# Side-chain changes in a nanobody designed against a bacterial dodecin domain

The target is a bacterial dodecin domain-containing protein, and the sequence used may represent a single domain of it. The site spans a helix, neighboring strands and a loop.

Target sequence: MTIARVTEISATSPDSFDDAAKQGIERASKTLRGIKSAWIKDQNVMVEDGKITEFKVNLSVTFVLDD

Starting nanobody (VHH, 126 residues): DVQLVESGGGLVQAGGSLRVSCAASGRTSSILTMGWFRQAPGKEREFVAAIKWSDGSTYYADSVKGRFTISRDSAKNTVYLQMNSLKPEDTAVYYCAAADFSYDGGYLPEDFYDYWGQGTQVTVSS

Predicted structure:
Amino acid sequence: MTIARVTEISATSPDSFDDAAKQGIERASKTLRGIKSAWIKDQNVMVEDGKITEFKVNLSVTFVLDD
Amino acid sequence: DVQLVESGGGLVQAGGSLRVSCAASGRTSSILTMGWFRQAPGKEREFVAAIKWSDGSTYYADSVKGRFTISRDSAKNTVYLQMNSLKPEDTAVYYCAAADFSYDGGYLPEDFYDYWGQGTQVTVSS
């Protein structure tokens, strides 16, 4: 029997939303075992002098508890 | 790139108070979490406190709860650690750390922090 839990993470990247999500999930995997899926709750950018400087994602991560 | 500079360490008598600070500079818009760690001689570095940059939520190690307070000045990109009721076992080098990541389930393990300061010595004499 498998029990699923949900938690929220955030991550930033100077390159893209895709990279921010990849980095966020990779880091979350060090703490949360059994990550199965995540849905993107928010996407934001930081802007300086009319240029995007950071891409931020907020993810709701679903992970599985053993037993 | 992000640089972190600690200040405010020193020698203090047991039962006394001290405040250390950490100023962040450079690409500070990437930072989502800032925190403090400490390392006593002969021991592994341990978590002390952290603050989530977006909403100011705080997290503390059990050994310091009720005695230490982490706070921030977002206009100056600075975090503070107010240390009250100091004990000799609080003697350590205190490191500021920052991460491009945040997690709602609690504190972040040490290896999640991307940027580290040089440390400031806090010595508590009996």

All structures and outcomes here are predictions, with no measured affinities behind them. Numbering is sequential along each chain and follows no antibody scheme.

The nanobody's CDR1 sits against target S10–P14 and strand residues M46, E54 and K56. Its CDR3 runs along target E8–T12 and reaches the helix around G24–T31. Each round is compared with the parent, the best design up to that point. All changes are in the binder.

## 1. R27Q, S102D and Y103R

Together, R27Q, S102D and Y103R are computed to be unfavorable. In the parent, binder R27 forms a salt bridge with target E54, S102 pairs its backbone with target S10, and Y103 rests on target T7 and L32. The variant has no reliable pose. Removing the salt bridge and placing a charge on a nonpolar patch are both plausible costs, but the changes cannot be separated.

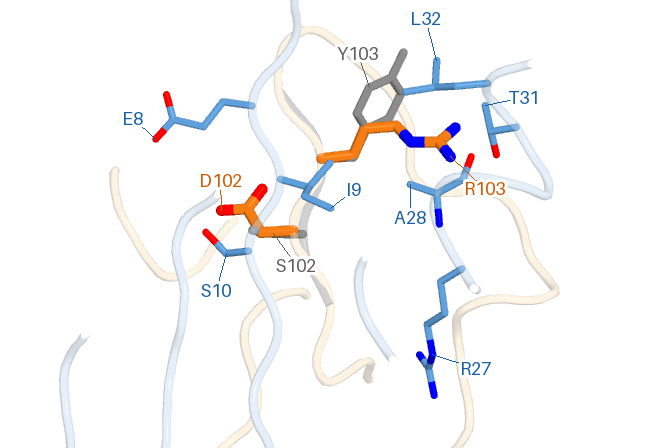
Y103R and S102D, overlaid on the parent's pose near target E8, I9, S10 and L32, with old side chains gray, new ones orange and target residues blue. In every panel, a dashed line is a polar contact in that particular model; some don't hold up in repeat predictions, and the text doesn't count them.

## 2. F101L, G105R and D114T

The combination of F101L, G105R and D114T underperforms by a wide margin in silico. It removes the F101 ring from target I9, G24, R27 and A28, and the acid that pairs with target R27. It also adds bulk where G105 only grazes target T7. No dependable pose emerges, and the loss cannot be assigned to one change.

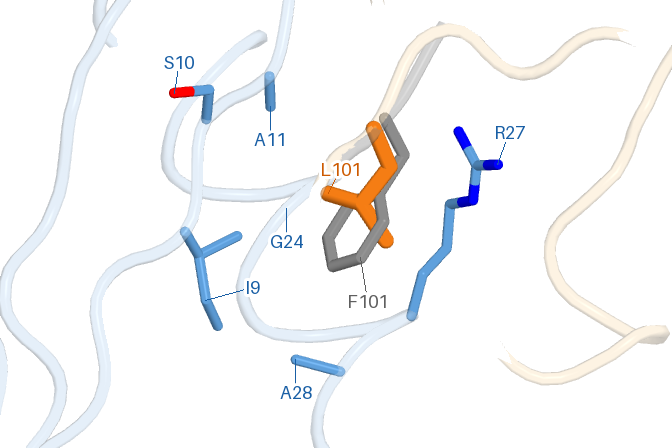
F101L beside target I9, G24, R27 and A28.

## 3. D100R

D100R is predicted to be helpful. Both residues make backbone-to-backbone hydrogen bonds with target T12, but arginine adds a salt bridge to target E54. A long, positive side chain probably suits this acidic neighbor better than a short, negative one. The variant becomes the parent.

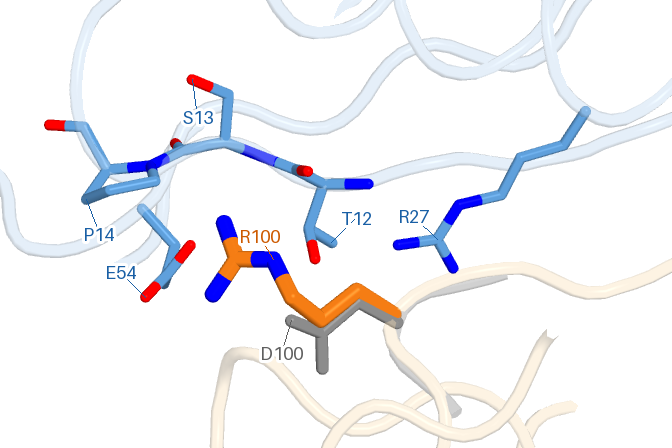
D100R with target T12, P14, R27 and E54.

## 4. F101I

F101I is computed to be unfavorable. Phenylalanine lies between strand and helix, against target I9, G24, R27 and A28, whereas isoleucine meets only target A11 and R27. Binder Y103 also loses target T31. The smaller, branched side chain appears unable to fill the space that the ring occupies.

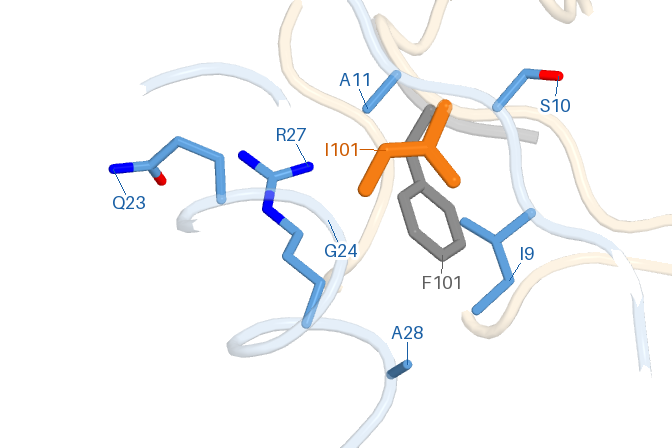
F101I among target I9, A11, G24, R27 and A28.

## 5. S29Y, S30Y and Y103I

With S29Y, S30Y and Y103I, the design underperforms the parent in silico. Y29 keeps target M46, adds packing on T53 and E54, and hydrogen-bonds to E48. Y30 retains the serine's contacts and also reaches target P14 and the T53 backbone. I103 trades target T31 for I9. The broader contact surface does not explain the decline.

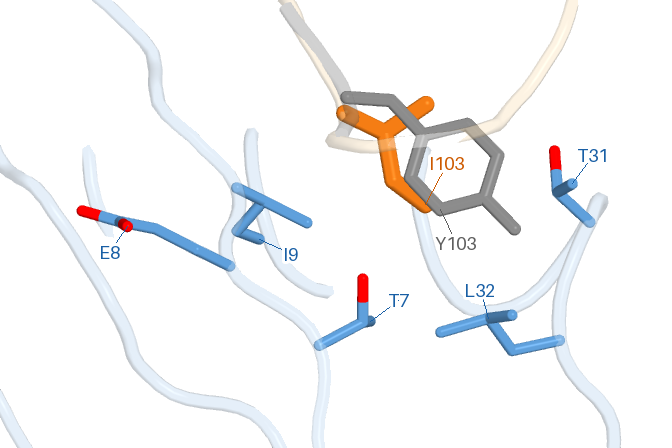
Y103I near target T7, I9, T31 and L32.

## 6. L32F

L32F is predicted to be very harmful. The parent's leucine nestles against target S10, A11, T12 and K56, but the phenylalanine variant cannot be placed with confidence. Since both are hydrophobic, the likely problem is the size and rigid shape of the ring.

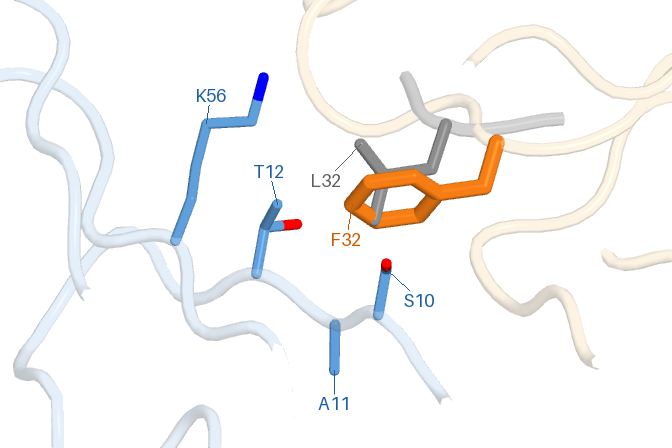
L32F next to target S10, A11, T12 and K56.

## 7. R27G, S30T and G105F

R27G, S30T and G105F are jointly computed to be unfavorable. Glycine gives up binder R27's salt bridge to target E54 and its hydrogen bond to the T53 backbone. T30 adds hydrogen bonds to target T12 and E54, while F105 merely brushes target T7 and L32. Binder Y103 shifts its packing from target T7 and T31 to I9, and hydrogen-bonds to T31. The lost charge pair may contribute, but it is not isolated.

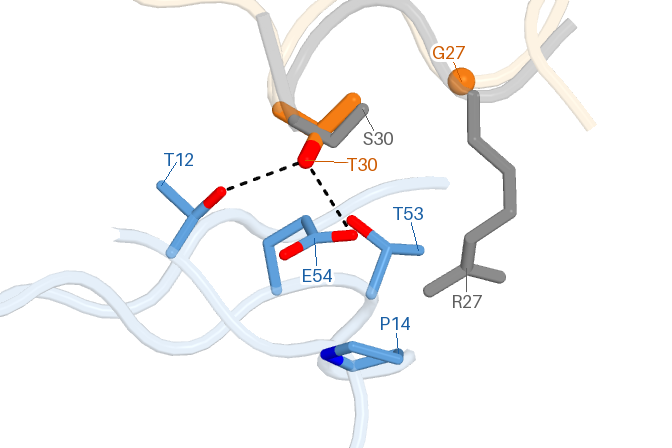
S30T and R27G with target T12, P14, T53 and E54.

## 8. L32N

L32N underperforms severely in silico. Asparagine still touches target S10 and makes a hydrogen bond to K56, but leucine's packing on A11, T12 and K56 disappears. Taken with L32F, this suggests that the position needs both nonpolar character and a close fit in size.

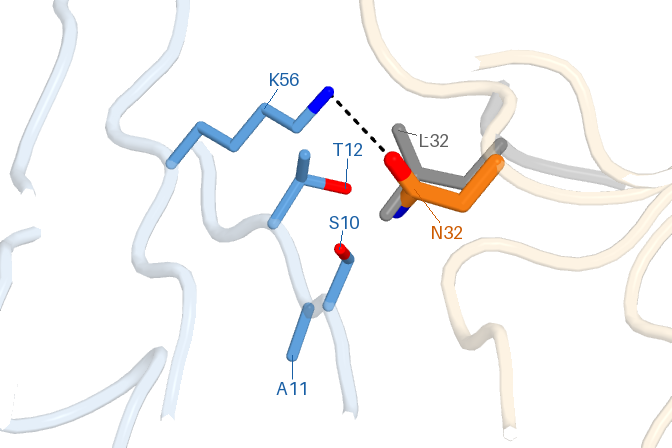
L32N facing target S10, A11, T12 and K56.

## 9. F101R, S102F and D104L

The set F101R, S102F and D104L is predicted to be strongly harmful. It puts a charge in the space held by F101 and enlarges S102, whose backbone pairs with target S10. It also replaces D104, which pairs with the target E8 backbone despite their like charges. Any relief of that repulsion is not enough to yield a trustworthy pose.

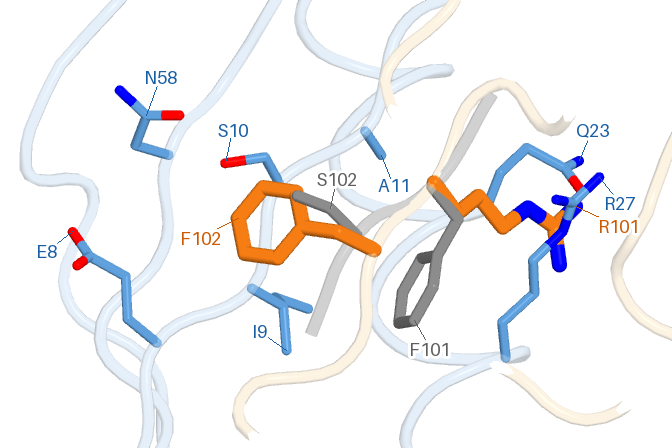
F101R and S102F, overlaid on the parent's pose near target I9, S10, A11 and R27.

## 10. Y103H, Y107D and F112L

A variant carrying Y103H, Y107D and F112L outperforms the parent in silico. H103 rests on target I9 in place of T7, T31 and L32, and binder P109 now meets target T31. L112 preserves the backbone hydrogen bond to target R27 and the packing on R27 and K30. Neither residue at position 107 makes a lasting contact. Smaller side chains may let CDR3 settle against the helix, although no single change can be credited. All three are carried forward.

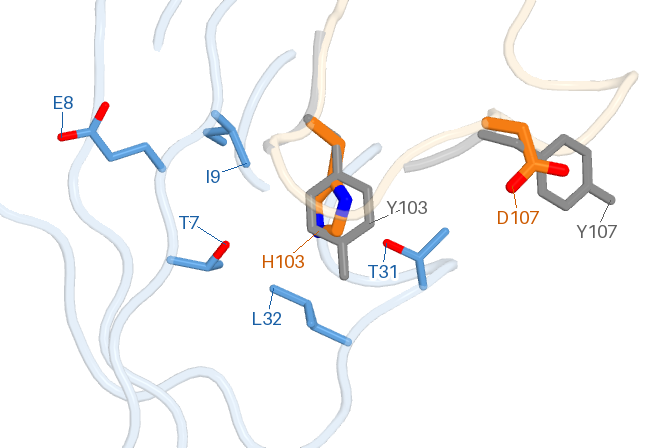
Y103H and Y107D with target T7, I9, T31 and L32.

## 11. K52L

K52L is predicted to be harmless, but it brings no clear gain. This CDR2 position has no stable contact with the target as either lysine or leucine, which probably explains its tolerance. Elsewhere, binder H103 gains packing and a hydrogen bond with target T7. The parent keeps K52.

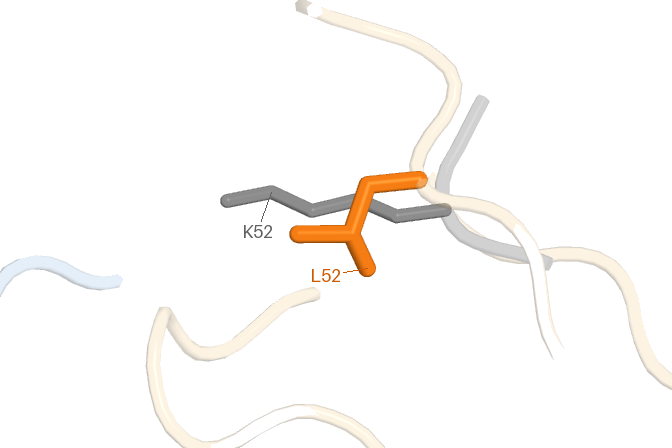
K52L, with no target residue close enough to be drawn.

## 12. S29W, L32D and R100H

Combining S29W, L32D and R100H is computed to be highly unfavorable. Tryptophan adds bulk beside target M46, aspartate replaces the leucine packed on target S10–T12 and K56, and histidine replaces an arginine paired with target E54. The pose is left unresolved. The earlier results at position 32 make L32D a likely contributor, though the others may also matter.

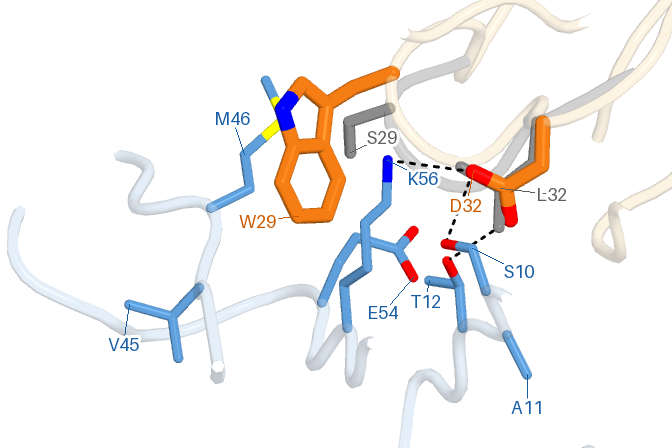
S29W and L32D near target S10, T12, M46 and K56.

## 13. A99S, L108Y and Y113F

A99S, L108Y and Y113F together are predicted to be helpful. None of the old residues holds a steady contact. S99 now hydrogen-bonds to target R27, F113 just reaches that residue, and Y108 remains without a stable partner.

Elsewhere in the binder, R100 gains a hydrogen bond to target T12, D107 meets target T31 and D111 meets target K30. Binder D104 loses its backbone pairing and packing with target E8. Closer engagement of the helix may account for the gain, which belongs to the whole set. This variant becomes the parent.

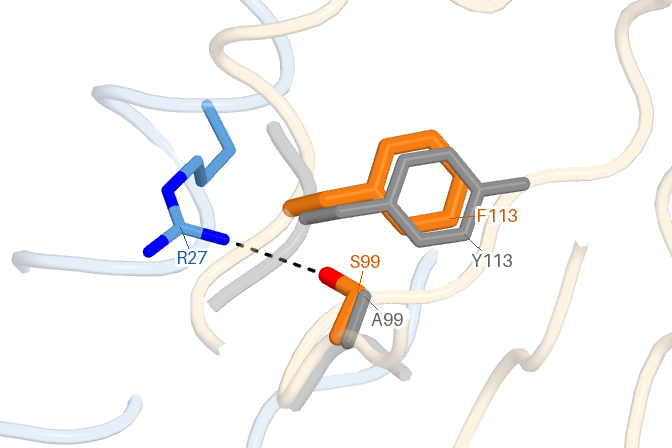
A99S and Y113F beside target R27.

## 14. S30T

On its own, S30T is computed to be unfavorable. Threonine keeps the serine's contacts and, as in round 7, adds hydrogen bonds to target T12 and E54. However, binder R100 loses its salt bridge to target E54, shifts its T12 hydrogen bond to the backbone, and approaches the positive target R27. T30 may be competing with R100 for the same partners.

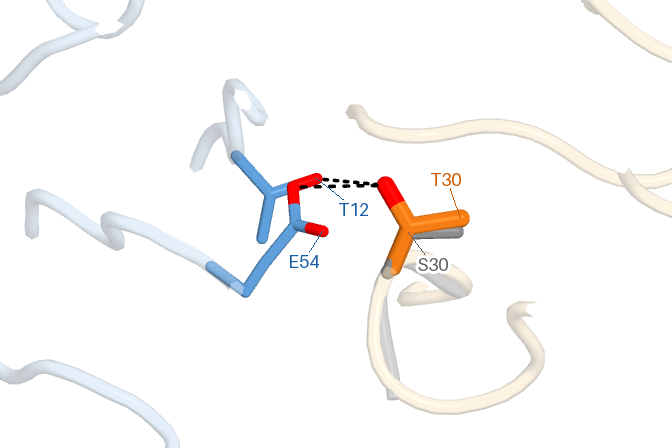
S30T with target T12 and E54.

## 15. F101L

F101L alone is predicted to be very harmful. Leucine retains target G24 but loses I9, R27 and A28. Binder S99 loses its hydrogen bond to target R27, while R100 gives up target E54 and its extra hydrogen bond to T12, moving near target R27. New packing by binder R27 on target P14 and by H103 on target I9 does not compensate. The ring appears both to fill its site and to position its neighbors.

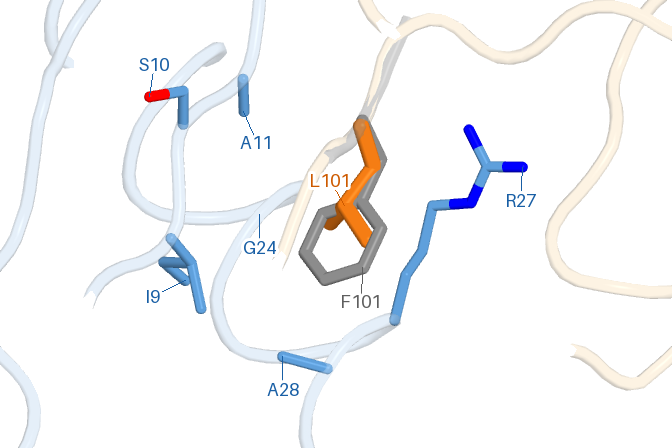
F101L among target I9, G24, R27 and A28.

## 16. S29T, S102R and D114M

S29T, S102R and D114M underperform markedly in silico. T29 still rests on target M46. R102 keeps the backbone pairing with target S10 and adds further contact there, plus a salt bridge to E8. M114, however, loses the salt bridge to target R27. Binder S99 also releases target R27, and R100 leaves target E54, hydrogen-bonding to Q23 and the T12 backbone. Disruption of this polar network plausibly outweighs the new charge pair.

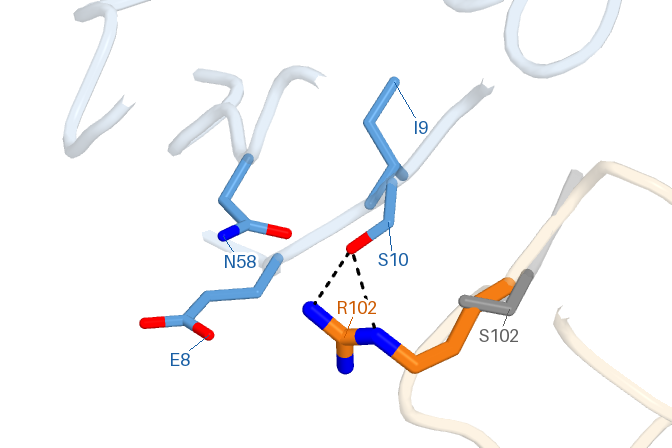
S102R near target E8, I9, S10 and N58.

## The best design and what the target favors

The best design comes from round 13 and far outperforms the starting nanobody in silico, with a confidently predicted interface. It carries A99S, D100R, Y103H, Y107D, L108Y, F112L and Y113F, all in CDR3.

Final sequence: DVQLVESGGGLVQAGGSLRVSCAASGRTSSILTMGWFRQAPGKEREFVAAIKWSDGSTYYADSVKGRFTISRDSAKNTVYLQMNSLKPEDTAVYYCAASRFSHDGGDYPEDLFDYWGQGTQVTVSS

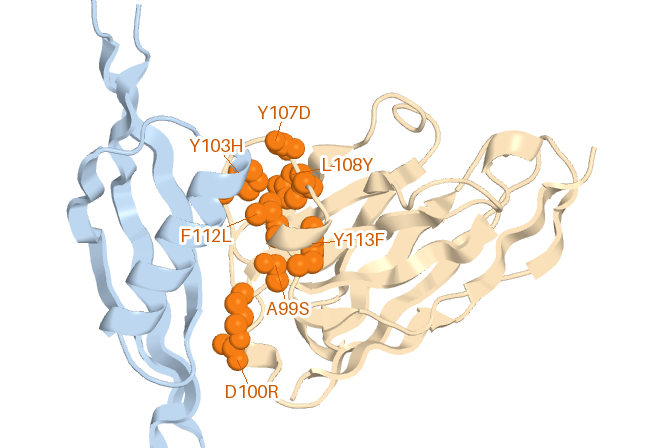
The final complex, with the target pale blue, the binder pale orange and side chains that differ from the start as orange spheres.

The predictions favor two closely fitted hydrophobic anchors on the binder. F101 supplies an aromatic ring between target I9 and the helix at G24, R27 and A28. L32 supplies a medium-sized aliphatic side chain against target S10–T12 and K56. Between these contacts, the backbones of binder residues 100 and 102 pair with target T12 and S10.

Around this core, the modelled interface favors complementary charge. Binder R27 and R100 meet target E54, D114 and the S99 hydroxyl meet target R27, and D111 meets target K30. Leucine suffices at binder position 112 for packing on the helix. Of these, only R100 is supported by a change made alone.

The predictions argue against aliphatic replacements for binder F101, larger or polar residues at binder position 32, and threonine in place of S30. They also caution against extra contacts that come at the expense of the salt bridges to target E54 and R27.